The surface this nanobody covers is a helical face of a glutamyl-tRNA amidotransferase from an unclassified Sphingomonas. Leucines, an isoleucine and an alanine give it hydrophobic patches, with glutamines, glutamates, arginines and lysines lying among and around them. The structures and effects described here all come from computation, and none has been measured at the bench.

Target sequence: MAIIIDITDKLTLLRRARRLAKDVQRSQLRMAQGLLQATEDEVKRQMQVLCDQEAGKDEVDAAIEIMPLLTKLLLQRREKLGRLEAEFLGNPYGDVEEE

Starting nanobody: DVQLVESGGGSVQAGGSLRLSCAASGKTSSIYEMGWFRQAPGKEREGVAAGRTSSGSTYYADSVKGRFTVSLDNAENTVYLQMNSLKPEDTALYYCAAVDLRYRGPDSPENWHYWGQGTQVTVSS

Predicted complex (target, then binder):
């Protein structure tokens, strides 16, 4: 009886720790989604400059120069988001380190 | 080549406020985003807040939304973190970080290219 009660208390603490870890993962996932969306929006804005017949030469030249750099960042953020999604989905109770 | 220097850390009681500053110097013209991360002892570093230099758009971790405000001063190349309604759980080493679209160095943690040395925030009950 006492051993069973002690195990139950340990399981309750473990579940609390796992929920907290899951909440941190979710928060980081949402922040990464926001940053990725912002990068996608910037790529869209630069593409609109490249398509604007009234854009100045300097503005177009800057867009041409920065697009490969933005594309590299976009791909890196998609990869980061994919890793965070995999960690979140592959750990239904959270990735909890025992204290 | 960018240097980030944080300031404003310290000790405060729960419910209190602190304002962190991070000044960027060096080749800052292609800095795209600046933000704040934090790491408590024995835990992984986590993103706290970030701002985009061009649009002023801001992004927050769920745990700090409504309590923390990130802001940027592009003229001074400085990012701020106003931290209100502080809780003991906010105790951590806070790092400033920046994304440079023209960064040519090795990949960095979280795909952020420059990092400060950190400033300690301690919130006591």

Residues are numbered sequentially along each chain, without an antibody numbering scheme. Each mutant is built on and compared with the template, meaning the best design so far.

## Mutant 1: positions 54 and 107

Serine 54 to threonine in CDR2, with aspartate 107 to proline in CDR3, gives a large predicted loss. The original residues only graze the target, Ser54 at its Glu42 and Asp107 at its Gln76, yet the mutant cannot be placed reliably. Such light contacts do not explain the result, though proline may distort the loop. The starting design remains the template.

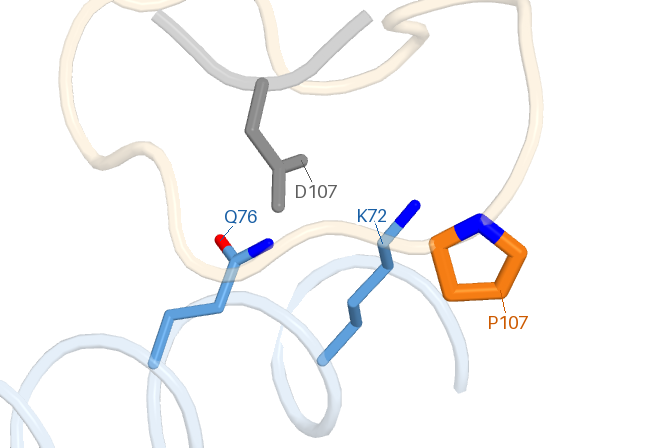
Aspartate 107 to proline laid onto the template's pose, with the old side chain gray, the new one orange, and target Lys72 and Gln76 blue. The close-ups each come from a single predicted structure, whose polar contacts are dashed; only those that persist from model to model count as bonds in the text.

## Mutant 2: position 33

Glutamate 33 to glutamine, in CDR1, is predicted to weaken binding greatly. Glu33 forms a salt bridge with target Arg77, whereas the mutant has no dependable bound model. Glutamine preserves the size and much of the hydrogen bonding capacity, so the missing negative charge is the likely cause. Glu33 stays.

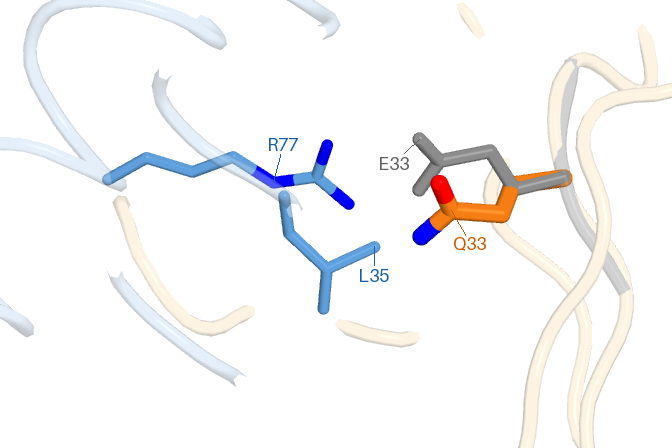
Glutamate 33 to glutamine on the template's pose, beside target Leu35 and Arg77.

## Mutant 3: positions 101 and 112

With leucine 101 to phenylalanine and tryptophan 112 to methionine, both in CDR3, predicted affinity falls sharply. Leu101 rests against a hydrophobic patch of target Ile66, Leu70 and Leu73, while Trp112 just brushes target Leu35 and Arg77. No convincing complex emerges, and this pair alone cannot tell us which replacement is responsible. Neither is kept.

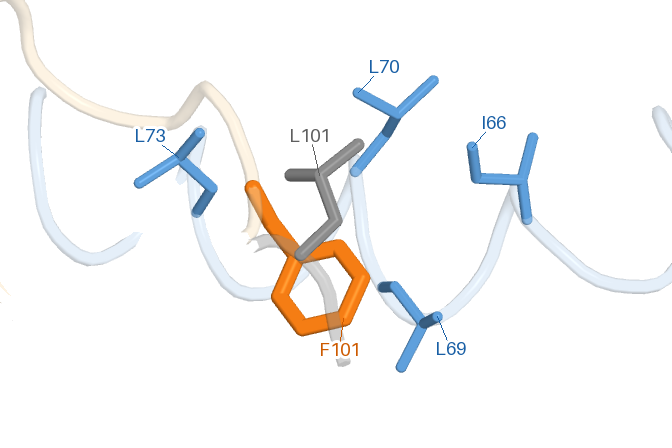
Leucine 101 to phenylalanine overlaid on the template, with target Ile66, Leu69, Leu70 and Leu73.

## Mutant 4: position 101

Leucine 101 to phenylalanine alone also brings a large predicted loss. The binding position again becomes uncertain, so this replacement is enough to do the damage without any change at binder Trp112. Phenylalanine is hydrophobic too, but its flat ring may fit the aliphatic patch less well than leucine's branched tip. The template is unchanged.

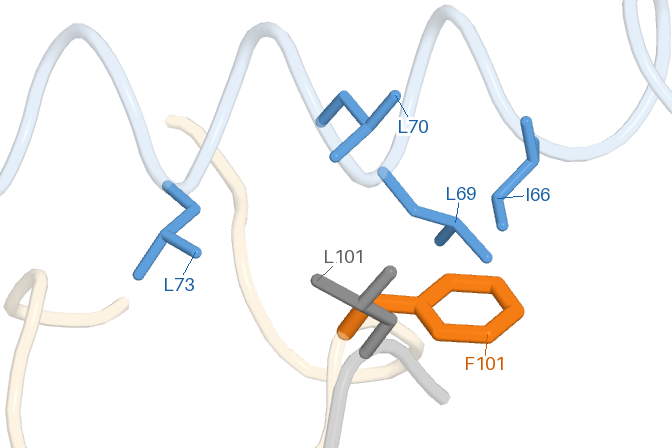
Leucine 101 to phenylalanine as a single replacement on the template's pose, facing target Ile66, Leu69, Leu70 and Leu73.

## Mutant 5: positions 52 and 101

Arginine 52 to histidine in CDR2, together with leucine 101 to tryptophan, is predicted to weaken binding. Arg52 lies against target Ala38 and hydrogen bonds to its backbone, although it also sits near the like charges of target Arg45 and Arg77. Histidine only skims target Ala38, Glu42 and Arg45. Trp101 keeps leucine's packing partners, so bulk alone does not explain the phenylalanine result.

Binder Tyr32 meanwhile leaves target Leu70 and hydrogen bonds to the backbone of target Ala38, and binder Trp112 settles against target Leu35. The loss cannot be assigned to either replacement, and both are dropped.

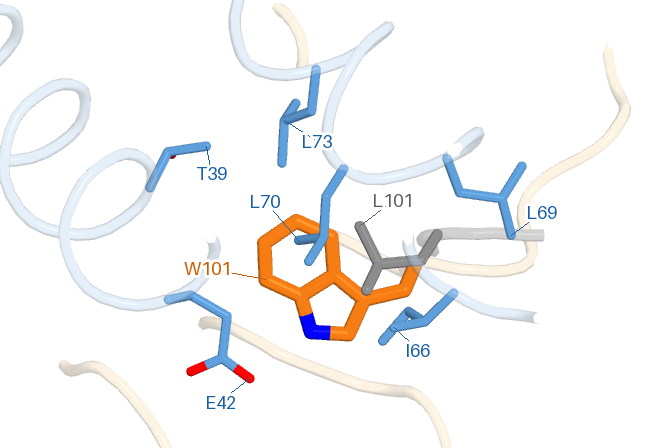
Leucine 101 to tryptophan among target Thr39, Glu42, Ile66, Leu69, Leu70 and Leu73.

## Mutant 6: positions 102 and 111

Arginine 102 to asparagine and asparagine 111 to aspartate, both in CDR3, give a predicted gain. Position 102 surrenders a salt bridge with target Glu65 and most of its contact with target Leu69. Position 111, previously against target Gln76, now lies along target Arg77 and forms salt bridges with it and with target Lys80, which no longer pairs with binder Glu110. A carboxylate between these basic side chains plausibly outweighs what is lost, although the replacements are not separated here. This mutant becomes the template.

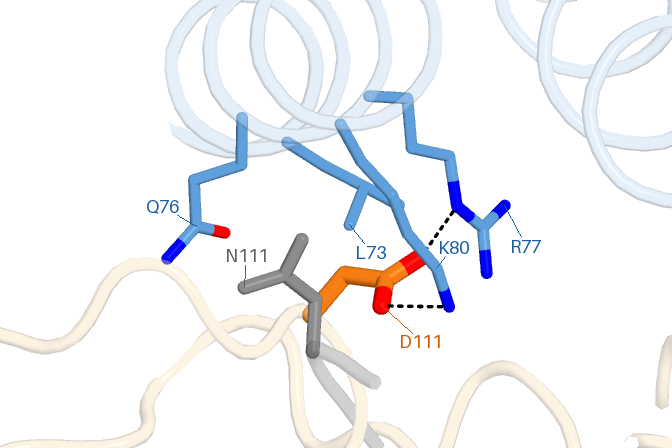
Asparagine 111 to aspartate with target Leu73, Gln76, Arg77 and Lys80.

## Mutant 7: positions 33 and 101

Combining glutamate 33 to tyrosine with leucine 101 to methionine makes predicted affinity fall steeply. In the template, Glu33 pairs with target Arg77 and Leu101 contacts target Ile66, Leu69, Leu70 and Leu73. The mutant has no trustworthy placement. Given the glutamine result, losing the charge could suffice, which leaves methionine's effect unknown. Both are discarded.

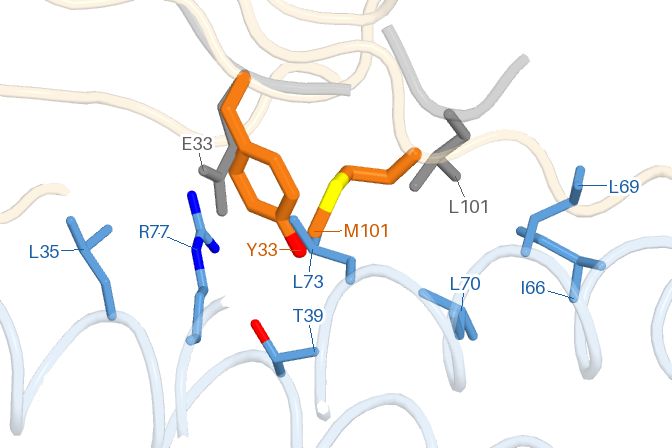
Glutamate 33 to tyrosine and leucine 101 to methionine on the template's pose, with target residues including Ile66, Leu70, Leu73 and Arg77.

## Mutant 8: positions 103 and 110

Tyrosine 103 to phenylalanine and glutamate 110 to aspartate, in CDR3, leave predicted affinity about the same. Either ring at 103 only grazes target Lys72. The shorter acid at 110 still brushes target Gln76 but loses a faint contact with target Lys80. These conservative changes at the rim seem to have little to disturb, and the template stands.

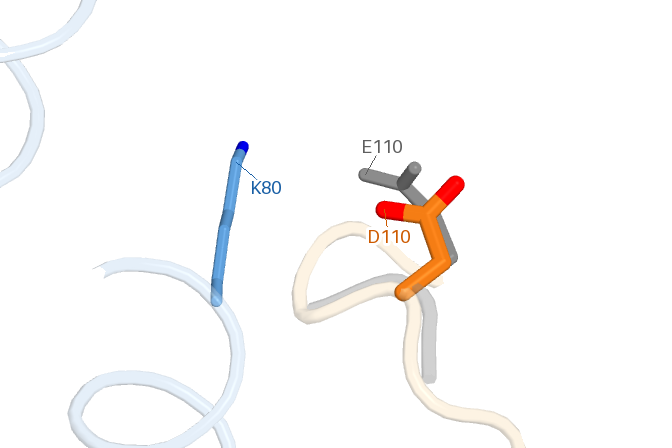
Glutamate 110 to aspartate near target Lys80.

## Mutant 9: positions 32 and 59

Tyrosine 32 to alanine in CDR1, with tyrosine 59 to leucine in CDR2, produces a large predicted loss. Tyr32 covers target Leu70 and Leu73, and Tyr59 lies across target Gly34, Leu35 and Ala38. Without these rings the complex is no longer modelled reliably, probably because too much packing surface is gone. Their separate contributions are unresolved, and both tyrosines stay.

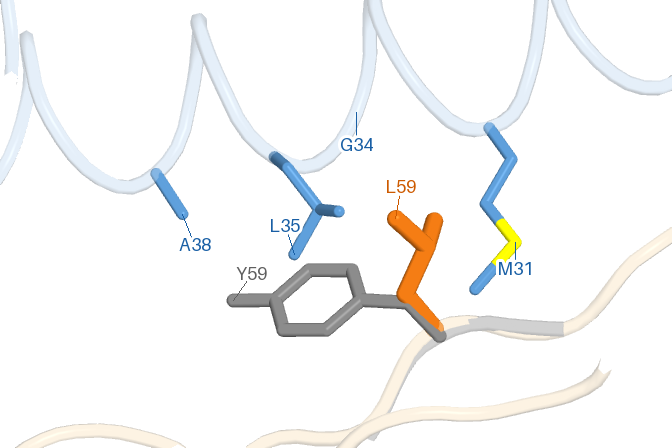
Tyrosine 59 to leucine overlaid on the template, against target Met31, Gly34, Leu35 and Ala38.

## Mutant 10: positions 101 and 109

Leucine 101 to asparagine, paired with proline 109 to tyrosine in CDR3, is predicted to weaken binding severely. Of leucine's hydrophobic partners, Asn101 retains only target Leu69. Pro109 has a backbone hydrogen bond to target Arg83, which tyrosine exchanges for packing against target Glu79 and Arg83. Binder Tyr32 picks up target Ile66 and Leu69, while binder Tyr59 loses target Gly34. A polar amide probably suits the hydrophobic patch poorly, though removing the proline may also matter. Neither replacement goes forward.

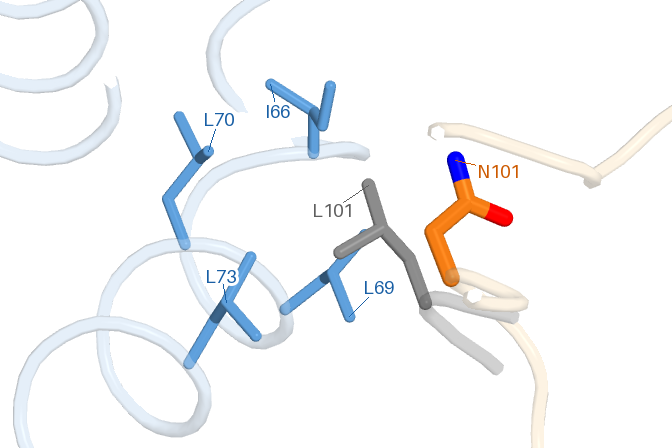
Leucine 101 to asparagine beside target Ile66, Leu69, Leu70 and Leu73.

## Mutant 11: position 59

With tyrosine 59 to phenylalanine, predicted affinity rises. The ring keeps its contacts with target Gly34, Leu35 and Ala38 and adds target Met31. Glycine and alanine leave a shallow, nonpolar stretch of helix where a flat ring can lie, and removing the hydroxyl presumably lets it settle better. Leucine, tried only in combination, lacks that flat face. Phe59 joins the template.

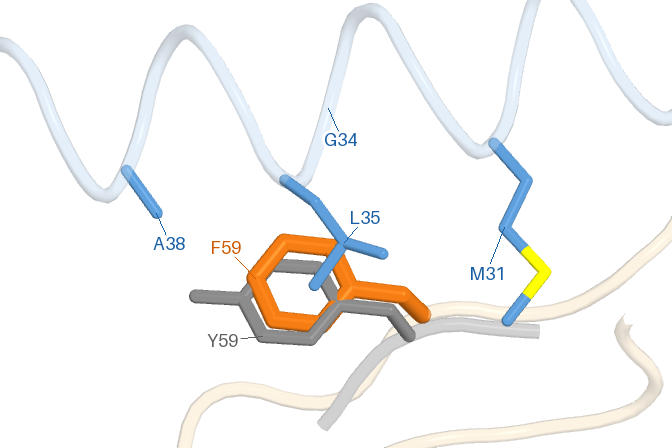
Tyrosine 59 to phenylalanine against target Met31, Gly34, Leu35 and Ala38.

## Mutant 12: position 33

Glutamate 33 to arginine causes a large predicted loss. The salt bridge partner of target Arg77 becomes a like charge, and no credible bound arrangement is found. Repulsion may contribute, but neutral glutamine is also very costly, so the simplest reading of every variant here is that the site needs its acid. Glu33 is retained.

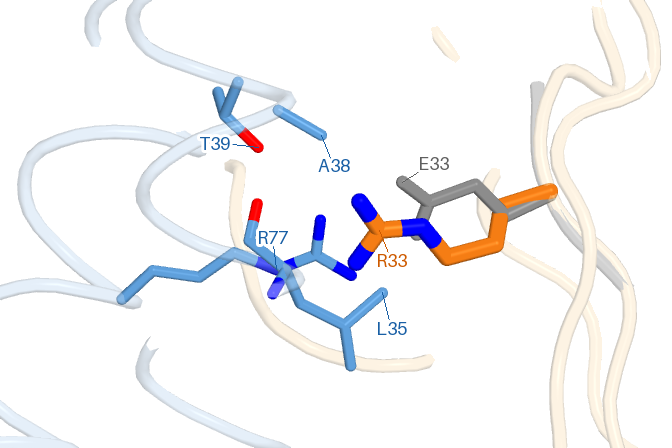
Glutamate 33 to arginine on the template's pose, with target Leu35, Ala38, Thr39 and Arg77.

## Mutant 13: positions 108 and 110

Serine 108 to glycine and glutamate 110 to lysine, in CDR3, make essentially no difference to predicted binding. In the current template both positions hydrogen bond through their backbones to target Gln76. Afterwards both merely brush it, and Gly108 also grazes target Glu79. Even a charge reversal passes in this pair, suggesting that these side chains contribute little. The template stays as it is.

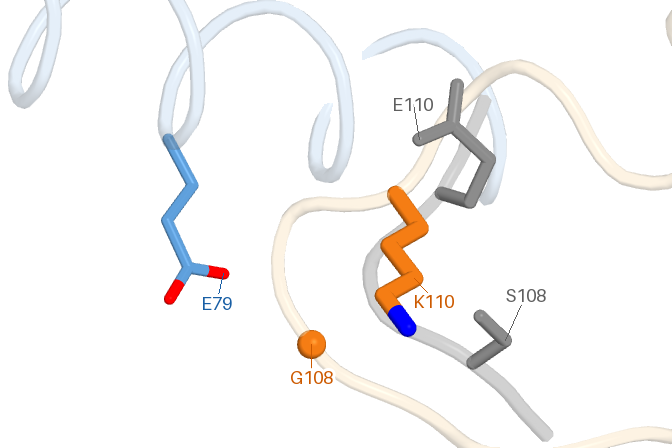
Serine 108 to glycine and glutamate 110 to lysine near target Glu79.

## Mutant 14: positions 32 and 101

Tyrosine 32 to glycine with leucine 101 to isoleucine sends predicted affinity far down. In this template Tyr32 rests on target Leu70 and Leu73, and Leu101 on target Ile66 and Leu70, so both replacements affect one patch. The mutant's position on the target is unresolved. Glycine removes the ring and isoleucine moves the branch nearer the backbone, and either could spoil the fit. Both are set aside.

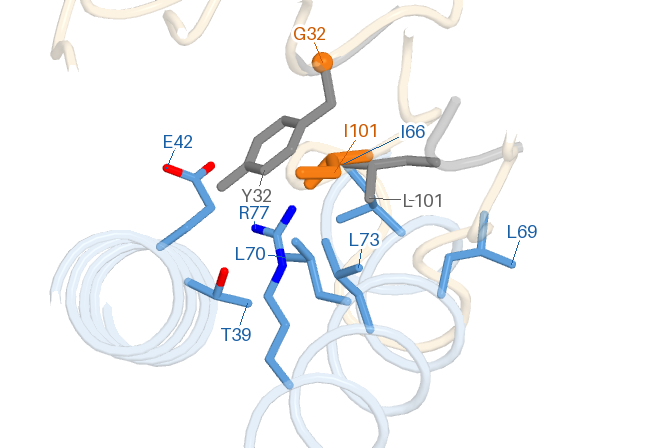
Tyrosine 32 to glycine and leucine 101 to isoleucine overlaid on the template, with target residues including Glu42, Ile66, Leu70 and Leu73.

## Mutant 15: positions 30 and 52

Serine 30 to glycine in CDR1, with arginine 52 to serine, is predicted to strengthen binding. Binder position 30 makes no lasting target contact in either form. Arg52 contacts target Ala38 and hydrogen bonds to its backbone and to target Thr39, but sits close to the positive charge of target Arg77. Serine gives up all of this. Binder Ser54 gains a hydrogen bond to target Glu42, while binder Glu110 loses its backbone bond to target Gln76.

Relief of repulsion and crowding is a reasonable inference. However, histidine also removes most of that charge and came with a predicted loss alongside Trp101, and Gly30 may act through loop shape, so the credit belongs to the pair. Both enter the template.

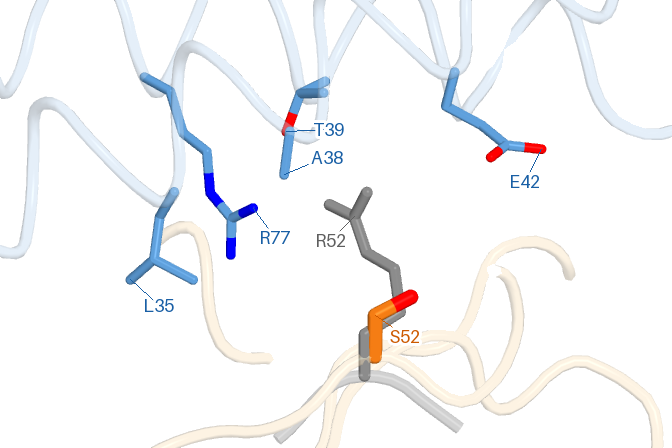
Arginine 52 to serine with target Leu35, Ala38, Thr39, Glu42 and Arg77.

## Mutant 16: position 111

Aspartate 111 to alanine results in a large predicted loss. The salt bridges with target Arg77 and Lys80 disappear, and alanine lies against target Gln76, as the original asparagine did. Binder Glu110 regains target Lys80, apparently without compensating, and binder Phe59 slips off target Met31. This single replacement supports the carboxylate as the source of the predicted gain in mutant 6. Asp111 stays.

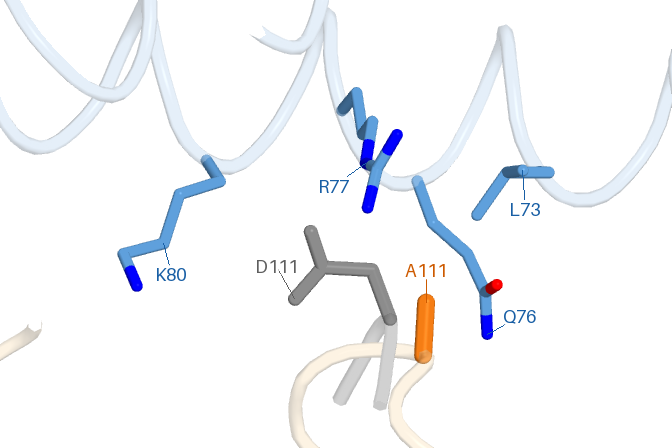
Aspartate 111 to alanine with target Leu73, Gln76, Arg77 and Lys80.

## The resulting design

The best design is mutant 15, with a large predicted gain over the start. It carries serine 30 to glycine, arginine 52 to serine, tyrosine 59 to phenylalanine, arginine 102 to asparagine and asparagine 111 to aspartate.

Final nanobody: DVQLVESGGGSVQAGGSLRLSCAASGKTSGIYEMGWFRQAPGKEREGVAAGSTSSGSTFYADSVKGRFTVSLDNAENTVYLQMNSLKPEDTALYYCAAVDLNYRGPDSPEDWHYWGQGTQVTVSS

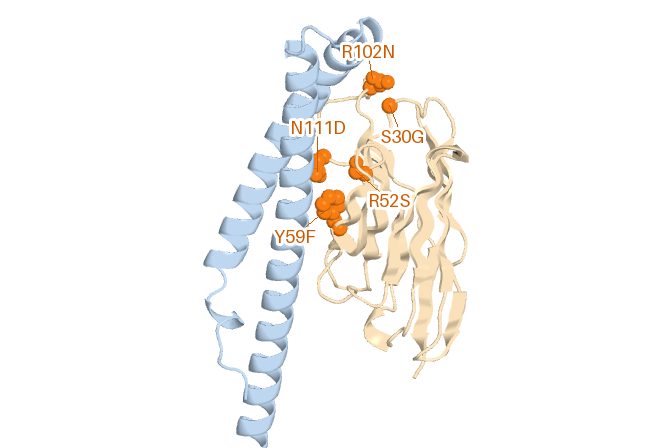
The whole final complex, with the target pale blue, the binder pale orange and the side chains that differ from the start as orange spheres.

The predictions favor a binder that meets the target's basic residues with acids: Glu33 against target Arg77, and Asp111 against target Arg77 and Lys80. They also favor well-fitted hydrophobic side chains, with Phe59 across the target helix from Met31 to Ala38, Leu101 on target Ile66, Leu69 and Leu70, and Tyr32 on target Leu73, although Tyr32 is only ever replaced in pairs. A small, neutral Ser52 is favored in company with Gly30. Binder Val99 on target Leu73, and framework Glu46, Gly47 and Asp62 around target Ser27, Gln28 and Arg30, also belong to the interface but are never varied.

Binder positions 103, 108 and 110 tolerate the replacements tried. The predictions argue against neutralizing position 33 or 111, making 33 positive, or stripping the rings from 32 and 59 together. They also argue for leaving Leu101 alone, since every mutant that replaces it shows a predicted loss, though only phenylalanine is tested by itself.